Side-chain replacements in a minibinder against D,D-heptose 1,7-bisphosphate phosphatase

The starting design is a 63-residue minibinder modelled on this bacterial enzyme. All structures and outcomes here are computed, not measured.

Target: MQNTVFNLNLLQFHFIPILKKNNLFLDRDGIINKAIIRNKEISSPRSYEEFILYEDLKILNDSLIENNFNKIVISNQPDIERGTIDLELIKKINQLIYKEINVNSIYICPHTNDKMCKCRKPNTGLIEEYFKKYQRLGKNFFIGDTIKDLKCSKTLSIPFILRKTQYNKNLVNCSDFAIDSLNDLKNIFYNNL

Starting design: MDDDDDDDGYFPEYIFVTTNEKDKWYEVEAIFRSGGSKKSIKYKLETYEEMEELKEKLKRRRR

The predicted pose of the binder on its target:
């Protein structure tokens, strides 16, 4: 029995050039796709069949959002280091995300907590990697569903939009915005662009 | 001086980047669709700056 230690810093997928000043940072699990429950804990899909998109995801293609924001996915995927998923599954999932919402780029931390890395949320390394290249000139928002997303966003002084779920009600009062559906985003952006 | 990477008409479908901070190598994989099949070209680079330059050059072709 041997465990393969993944010696990668982070993974990046780039689909569409970064040409806009405003950025919408998105968690994957719980925002784009339904989270998986394993042993009463929040987990990630481990097969393509477990990757189920939310139906309200279509709002991210609305002209208000599409014309004003780069869309950047920021995701912890420790199943990569665990060896419970492979990179071919990640590539397939990310191509689906691109087809569904015209995502510009996807940044992934492949580490478990035991690595003490700088990229795994609540650490800010995934978003900091993005900002090494792209100057922070416009408005930024981070949509997430967990305390890790909230803490990452707060450290970077990025307004946090909580997608409310049954497991995150305690985060509503510490979030800059809280929504029941991604369809609520248009009201937020109309009032804040 | 002839630089064919500017005008060839092949644009990557996407770019996949892996970094290894400990061993200081960077890999850029450009994935293309050609004639109904997918092909990839991998570039191994020794510095962050080389990796970023190539990444940006390949992204500009995908307009």
């Amino acid at each position: 029995m041997q465990n393969t230690v993944f010696n990668l810093n982070l993974l990046q997928f780039h689909f569409i050039p970064i040409l806009k000043k405003n950025n919408l940072f998105l968690d994957r699990d719980g925002i784009i796709n339904k989270a998986i429950i394993r042993n009463k804990e929040i987990s990630s899909p481990r097969s393509y069949e477990e990757f189920i998109l939310y139906e309200d995801l279509k709002i991210l293609n609305d002209s208000l959002i599409e014309n004003n924001f780069n869309k950047i996915v920021i995701s912890n995927q420790p199943d990569i280091e665990r060896g419970t998923i492979d990179l071919e599954l990640i590539k397939k999932i990310n191509q689906l995300i691109y087809k569904e919402i015209n995502v510009n780029s996807i940044y992934i931390c492949p580490h478990t907590n035991d690595k003490m890395c700088k990229c795994r949320k609540p650490n800010t390394g995934l978003i900091e990697e993005y900002f090494k290249k792209y100057q922070r000139l416009g408005k930024n928002f981070f949509i997430g569903d967990t305390i890790k997303d909230l803490k990452c966003s707060k450290t970077l002084s990025i307004p946090f939009i909580l997608r409310k779920t049954q497991y995150n009600k305690n985060l509503v009062n510490c979030s800059d915005f809280a929504i029941d559906s991604l369809n609520d985003l248009k009201n937020i952006f109309y009032n804040n662009l | 001086m002839d630089d064919d990477d500017d005008d060839d008409g092949y644009f990557p479908e996407y770019i996949f980047v892996t970094t290894n901070e400990k061993d200081k190598w960077y890999e850029v994989e450009a994935i293309f669709r050609s004639g109904g099949s997918k092909k990839s070209i991998k570039y191994k680079l020794e510095t962050y700056e080389e990796m970023e330059e190539l990444k940006e050059k390949l992204k500009r072709r995908r307009r």

The binder's first strand pairs with a target strand running from Asn9 to His14. Along it, binder Tyr14 and Phe16 lie against target Phe13 and its neighbours, while the binder's second helix reaches target His14, Glu129, Lys133 and Tyr134. Each mutant is compared with the parent, the best design at that point.

1. Introduced into this binder, p.Val17Asn is a large setback for predicted binding. Val17 pairs its backbone with target Gln12 and rests against that residue, whereas the mutant cannot be placed with confidence. Valine favors strands and asparagine much less so, which may weaken the pairing.

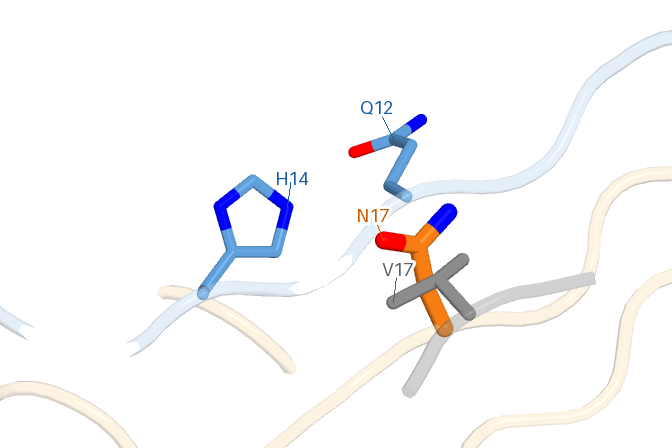
p.Val17Asn laid onto the parent's pose near target Gln12 and His14, with the old side chain gray, the new one orange and target residues blue. Here and below, any dashes link polar atoms that lie close in one sampled model; some don't hold up in repeat predictions, and the text doesn't count them.

2. p.Lys59Met against the parent in predicted binding: a large advantage to the mutant. On the second helix, Lys59 touches target His14 and hydrogen-bonds to Tyr134. Methionine gives up that bond but spreads across target His14, Phe15, Ile16 and Pro17, and binder Ile15 also settles against His14. A flexible, uncharged chain probably suits this largely nonpolar patch. The mutant becomes the parent.

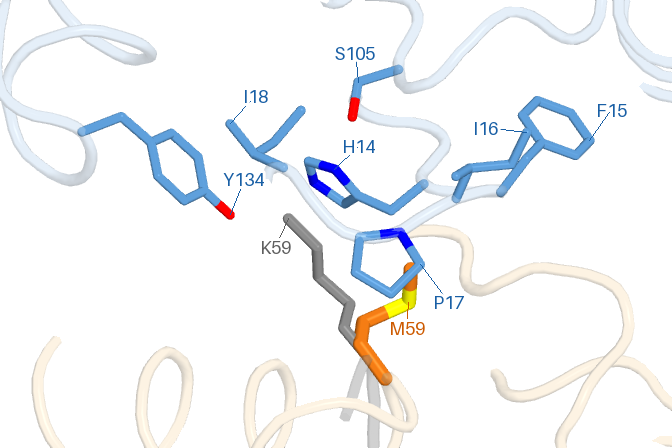
p.Lys59Met beside target His14, Phe15, Ile16, Pro17 and Tyr134.

3. The predicted effect of p.Met59Tyr is sharply reduced target engagement. Tyrosine still reaches target His14, Ile16 and Pro17 but misses Phe15, and the side chain of binder Ile15 loses His14. The rigid ring may fit less well than methionine, which stays.

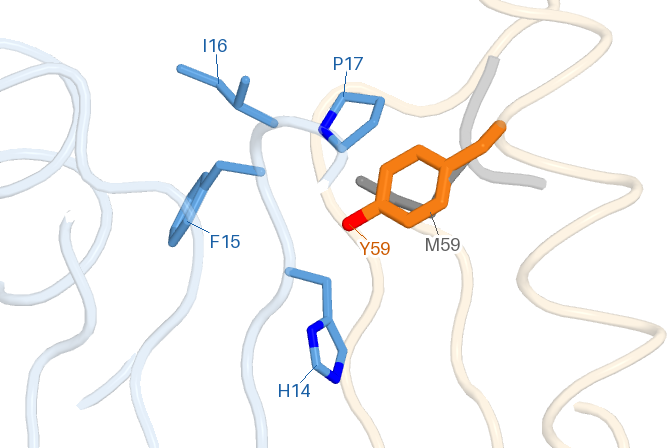
p.Met59Tyr beside target His14, Phe15, Ile16 and Pro17.

4. p.Ile15Val/p.Phe16Asn/p.Tyr48Leu is expected to make the binder far less potent. No reliable pose emerges. In the parent, Ile15 pairs with target His14, Phe16 nestles among target Leu11, Phe13, Leu87 and Lys91, and Tyr48 hydrogen-bonds to target Glu129. A polar asparagine in the greasy pocket is a plausible cause, though not an isolated one.

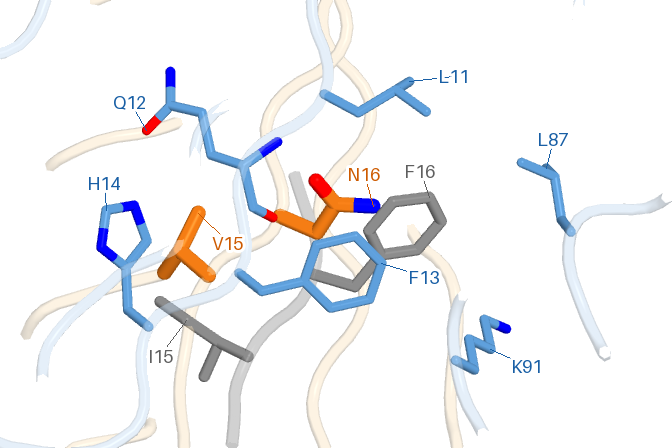
p.Ile15Val/p.Phe16Asn laid onto the parent's pose near target Leu11, Phe13, His14 and Leu87.

5. The modelled interaction of p.Phe16Leu/p.Val17Asn/p.Lys22Asp loses much of the parent's strength. Its placement is uncertain. Lys22, in a binder loop, has no lasting contact to lose, while the other replacements alter the pairing strand. Asn17 was damaging alone and could be sufficient explanation.

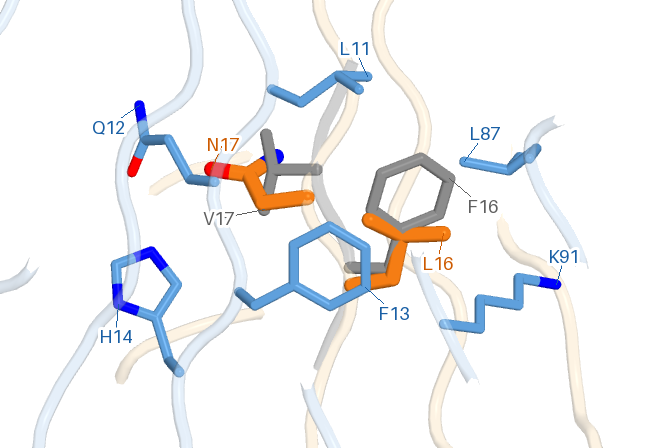
p.Phe16Leu/p.Val17Asn near target Leu11, Gln12, Phe13 and Leu87.

6. In this binder, p.Pro12Leu/p.Thr19Ile/p.Glu21Pro is a neutral change for predicted binding. Binder position 12 stays clear of the target. Ile19 trades threonine's hydrogen bonds with target Leu8 and Asn9 for packing on Leu8, and Pro21 lies against Asn9. Binder Tyr48 loses its bond to target Glu129, while binder Glu52 moves away from that like charge. Gains and losses may cancel, and the parent stays.

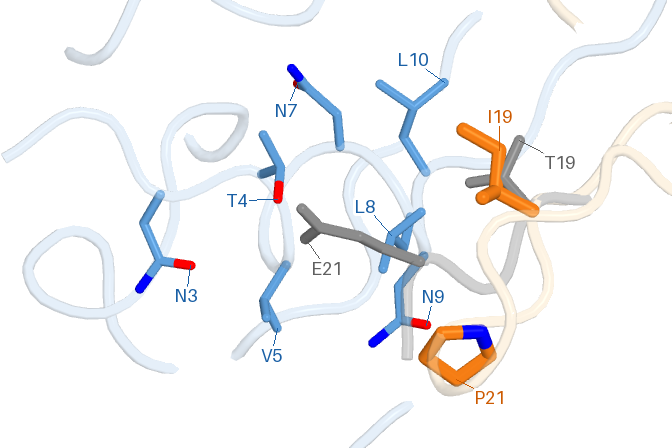
p.Thr19Ile/p.Glu21Pro beside target Asn7, Leu8 and Asn9.

7. Comparing p.Ile15Arg/p.Glu21Gln/p.Arg60His with the parent, predicted binding strongly favors the parent. The mutant finds no dependable pose. Parent Glu21 touches target Leu8, and Arg60 has no steady partner. Exchanging strand-favoring Ile15 for a long, charged residue beside target His14 is the likeliest culprit, but it is not tested alone.

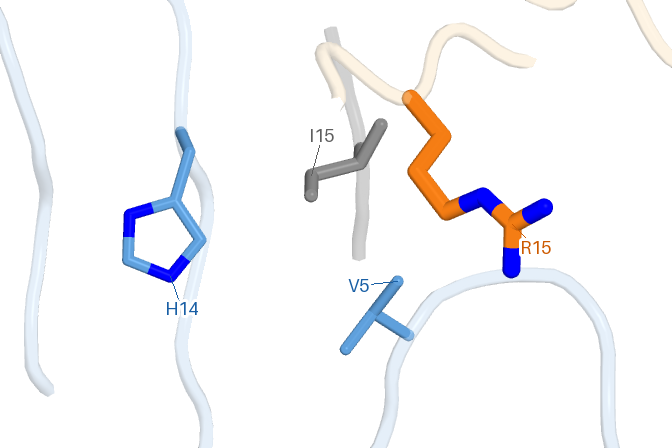
p.Ile15Arg near target Val5 and His14.

8. With p.Pro12Leu/p.Lys22Asp/p.Tyr48Lys, predicted target engagement improves. Lys48 turns tyrosine's hydrogen bond with target Glu129 into a salt bridge, although it sits near the like charge of target Lys132. Asp22 grazes target Asn7, and Leu12 makes no steady contact. The charge pair is an attractive explanation, but the gain belongs to the set, and all three replacements are carried forward.

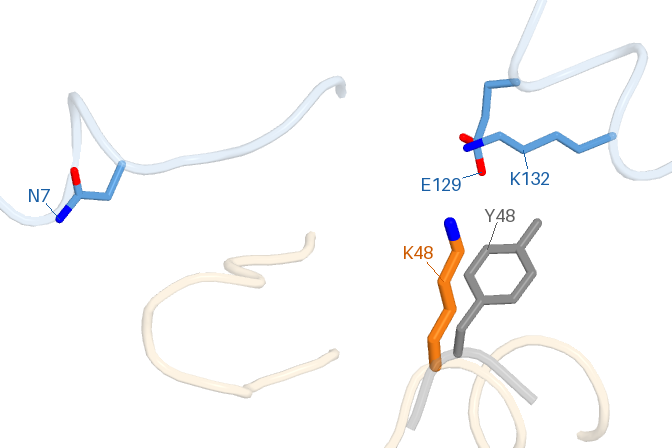
p.Tyr48Lys with target Glu129 and Lys132.

9. p.Val17Tyr/p.Thr18Ser/p.Asp23Glu is predicted to leave the binder much less potent. The model cannot settle on a pose. Parent Thr18 only brushes target Leu11 and Asp23 has no stable contact, so suspicion falls on Val17, whose place against target Gln12 may not accommodate a bulky ring.

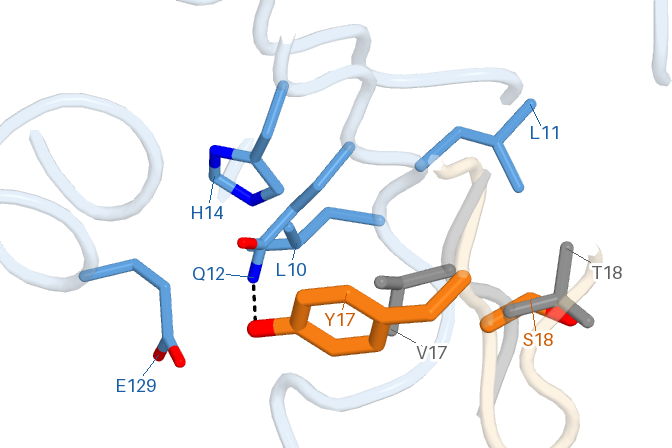
p.Val17Tyr/p.Thr18Ser near target Leu10, Leu11 and Gln12.

10. The computed interaction of p.Glu13Asp/p.Phe16Tyr/p.Asn20Leu is far weaker than the parent's. Again the pose is unresolved. Parent Glu13 hydrogen-bonds to target Gln95, Asn20 rests on target Asn7, and Phe16 fills the pocket by target Leu87. A shorter acid or a buried hydroxyl could each hurt, and their effects cannot be separated.

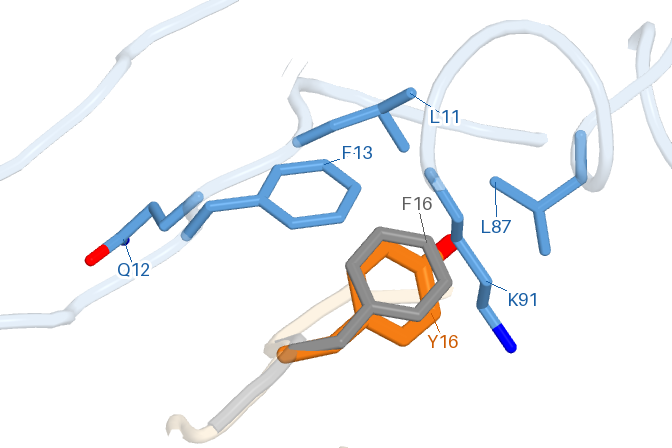
p.Phe16Tyr near target Leu11, Phe13, Leu87 and Lys91.

11. Introducing p.Phe16Leu/p.Lys48Arg/p.Glu52Arg is a major setback for predicted binding. Leu16 keeps target Phe13 and Leu87 but loses Leu11 and Lys91. Arg48 preserves the salt bridge to target Glu129, and Arg52 removes a like-charge pairing with that residue without finding a partner. These modest changes do not readily explain so large a drop.

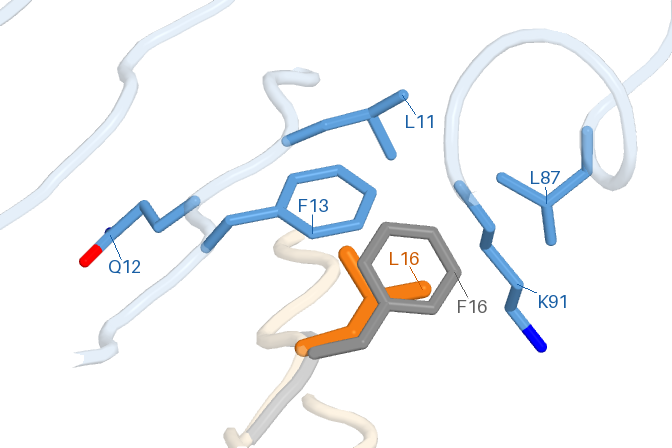
p.Phe16Leu among target Leu11, Phe13, Leu87 and Lys91.

12. p.Thr19Ile against the parent in predicted binding: advantage to the parent. Thr19 hydrogen-bonds to target Asn9 through both backbone and side chain. Isoleucine instead pairs with target Leu10 and lies against Leu10 and Gln12. The added packing apparently fails to repay the lost polar contacts here, although Ile19 was tolerated with other replacements in mutant 6.

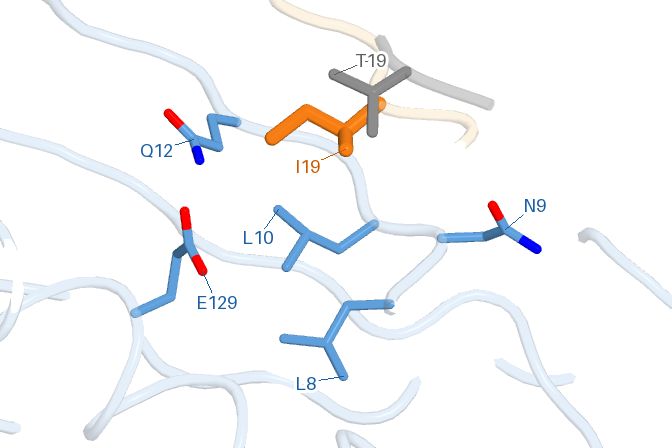
p.Thr19Ile beside target Asn9, Leu10 and Gln12.

13. The effect of p.Tyr14Ile on modelled target engagement is a steep reduction. Tyr14 covers target Phe13, Phe15 and Gln95, and with isoleucine no credible pose remains. Since isoleucine suits strands well, the loss probably reflects the missing reach and flat face of the ring.

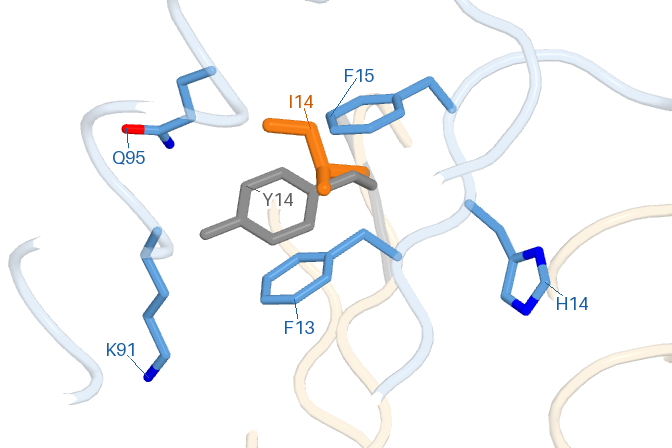
p.Tyr14Ile near target Phe13, Phe15 and Gln95.

14. p.Phe16Gly/p.Lys55Tyr/p.Glu56Tyr is expected to render the binder far less potent. Its position on the target is undetermined. Glycine would empty the pocket by target Phe13 and loosen the strand. The tyrosines displace Lys55, which hydrogen-bonds to target Gln12, and Glu56, which forms a salt bridge with target Lys133. Any of these could contribute.

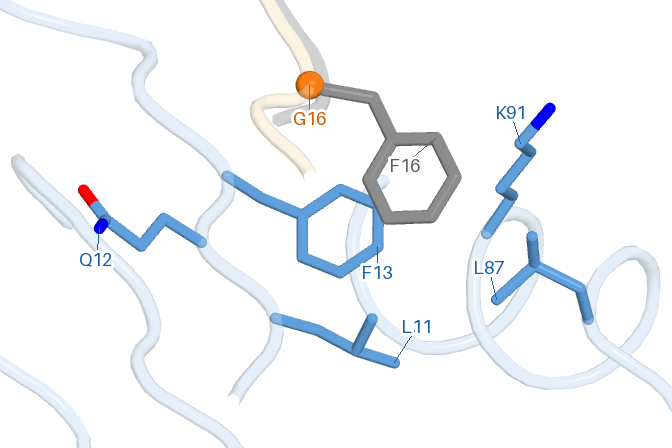
p.Phe16Gly near target Leu11, Phe13, Leu87 and Lys91.

15. The predicted interaction of p.Thr18Ile/p.Lys44Arg/p.Arg62Leu gains strength over the parent. Near the binder's C terminus, Arg62 hydrogen-bonds to target Tyr98 and the backbone of Phe15. Leucine instead covers target His14, Phe15, Ile16 and Pro17, while binder Met59 withdraws to His14 alone. Ile18 lightly touches target Leu10, Leu11 and Leu87, binder Thr19 now pairs with Leu10, and Arg44 stays off the interface. Nonpolar coverage may explain the gain, though no replacement is isolated. All three enter the parent.

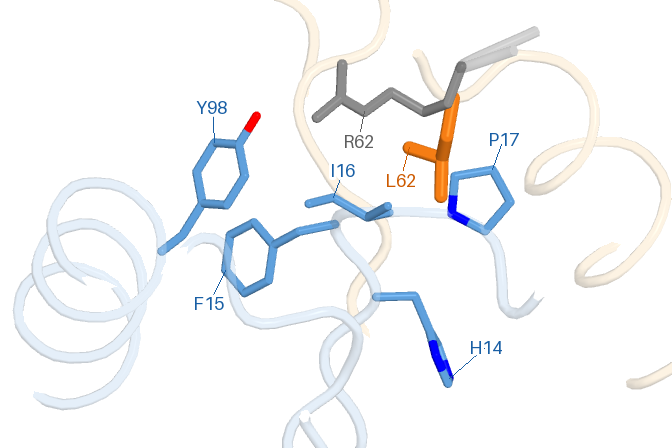
p.Arg62Leu with target His14, Phe15, Ile16, Pro17 and Tyr98.

16. In this parent, p.Val17Asn/p.Thr19Ile/p.Glu21Val is a large setback for predicted binding. Asn17 keeps the backbone bond to target Gln12 but not the packing. Ile19 no longer pairs with target Leu10, and Val21 lacks the backbone bonds that Glu21 makes to target Asn7 and Asn9. The salt bridge from binder Lys48 also disappears. The loss agrees with the single replacements at 17 and 19.

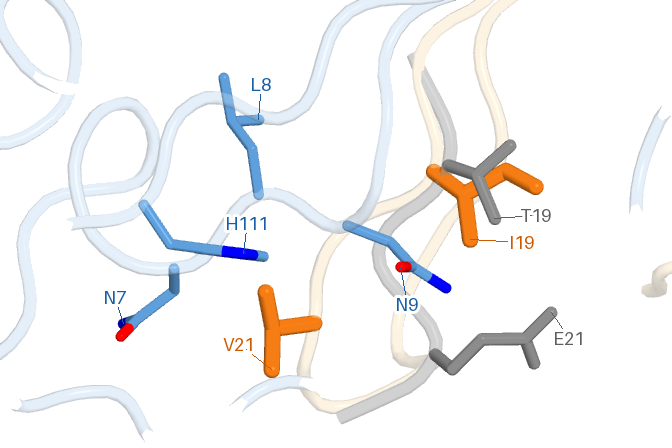
p.Thr19Ile/p.Glu21Val near target Asn7, Leu8 and Asn9, with the parent laid onto the mutant's pose.

17. Between p.Asp5Leu/p.Phe16Leu/p.Val17Asp and the parent, predicted binding favors the parent. Binder position 5 remains away from the target, and Leu16 loses target Lys91. Asp17 keeps valine's contacts with target Gln12 and adds a hydrogen bond, yet binder Ile15 and Lys55 stop packing against target His14. Aspartate, a poor strand former, may unsettle its neighbours.

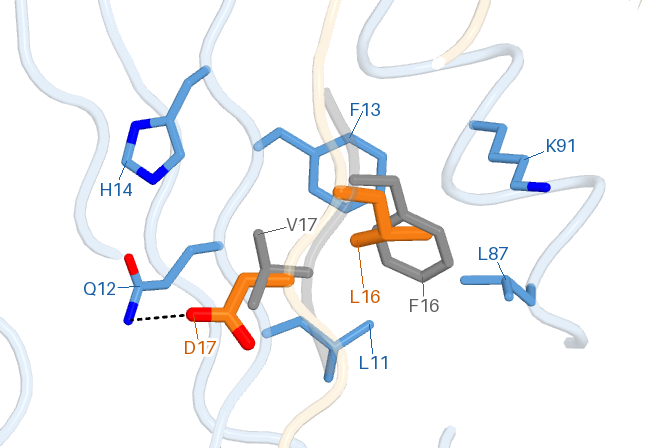
p.Phe16Leu/p.Val17Asp near target Gln12, Phe13, His14 and Lys91.

18. With p.Phe16Leu, predicted target engagement is comparable to the parent's. Leucine retains target Leu11, Phe13 and Leu87, giving up Lys91, and binder Glu21 loses its backbone bond to target Asn9. The pocket seems to accept an aliphatic side chain, which points to the accompanying replacements in mutant 17 and, less surely given their different parents, in mutants 5 and 11. Phe16 is retained.

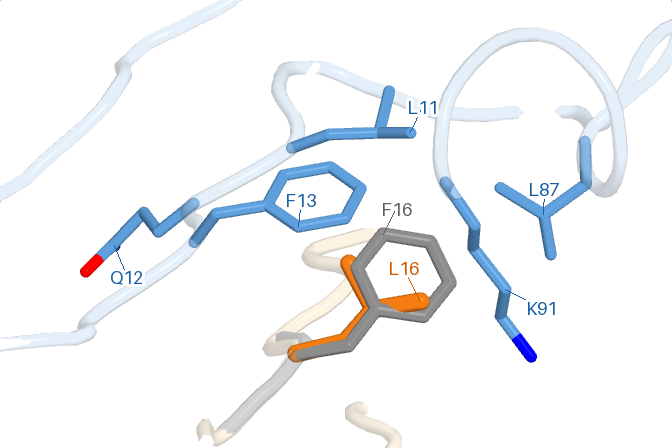
p.Phe16Leu among target Leu11, Phe13, Leu87 and Lys91.

The best design is mutant 15, which carries p.Pro12Leu/p.Thr18Ile/p.Lys22Asp/p.Lys44Arg/p.Tyr48Lys/p.Lys59Met/p.Arg62Leu. Its interface is modelled with confidence, and its predicted binding is far better than that of the start.

Final design: MDDDDDDDGYFLEYIFVITNEDDKWYEVEAIFRSGGSKKSIKYRLETKEEMEELKEKLMRRLR

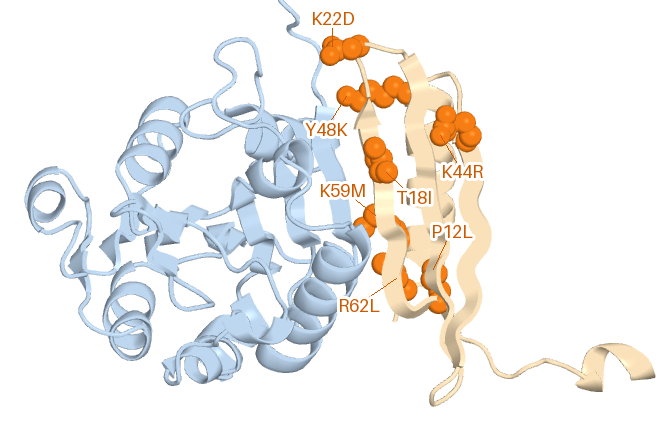
The final complex, with the target pale blue, the binder pale orange and side chains that differ from the start as orange spheres.

For this target, the predictions favor a binder strand paired along Leu10 to His14. On that binder strand they favor an aromatic ring at 14, a sizeable nonpolar residue at 16 (phenylalanine or leucine), valine at 17 and threonine at 19, with Ile15 retained against target His14. Beyond the strand, they favor nonpolar, non-aromatic side chains over target His14 to Pro17: methionine at binder position 59 and, on evidence from a combined mutant, leucine at 62. Lysine at binder position 48, facing target Glu129, has similarly shared support.

The replacements to avoid are isoleucine at 14, asparagine at 17, tyrosine at 59 and, on its own, isoleucine at 19. Arginine at 15, glycine, asparagine or tyrosine at 16, and aspartate or tyrosine at 17 are also suspect, though they appear only in combinations.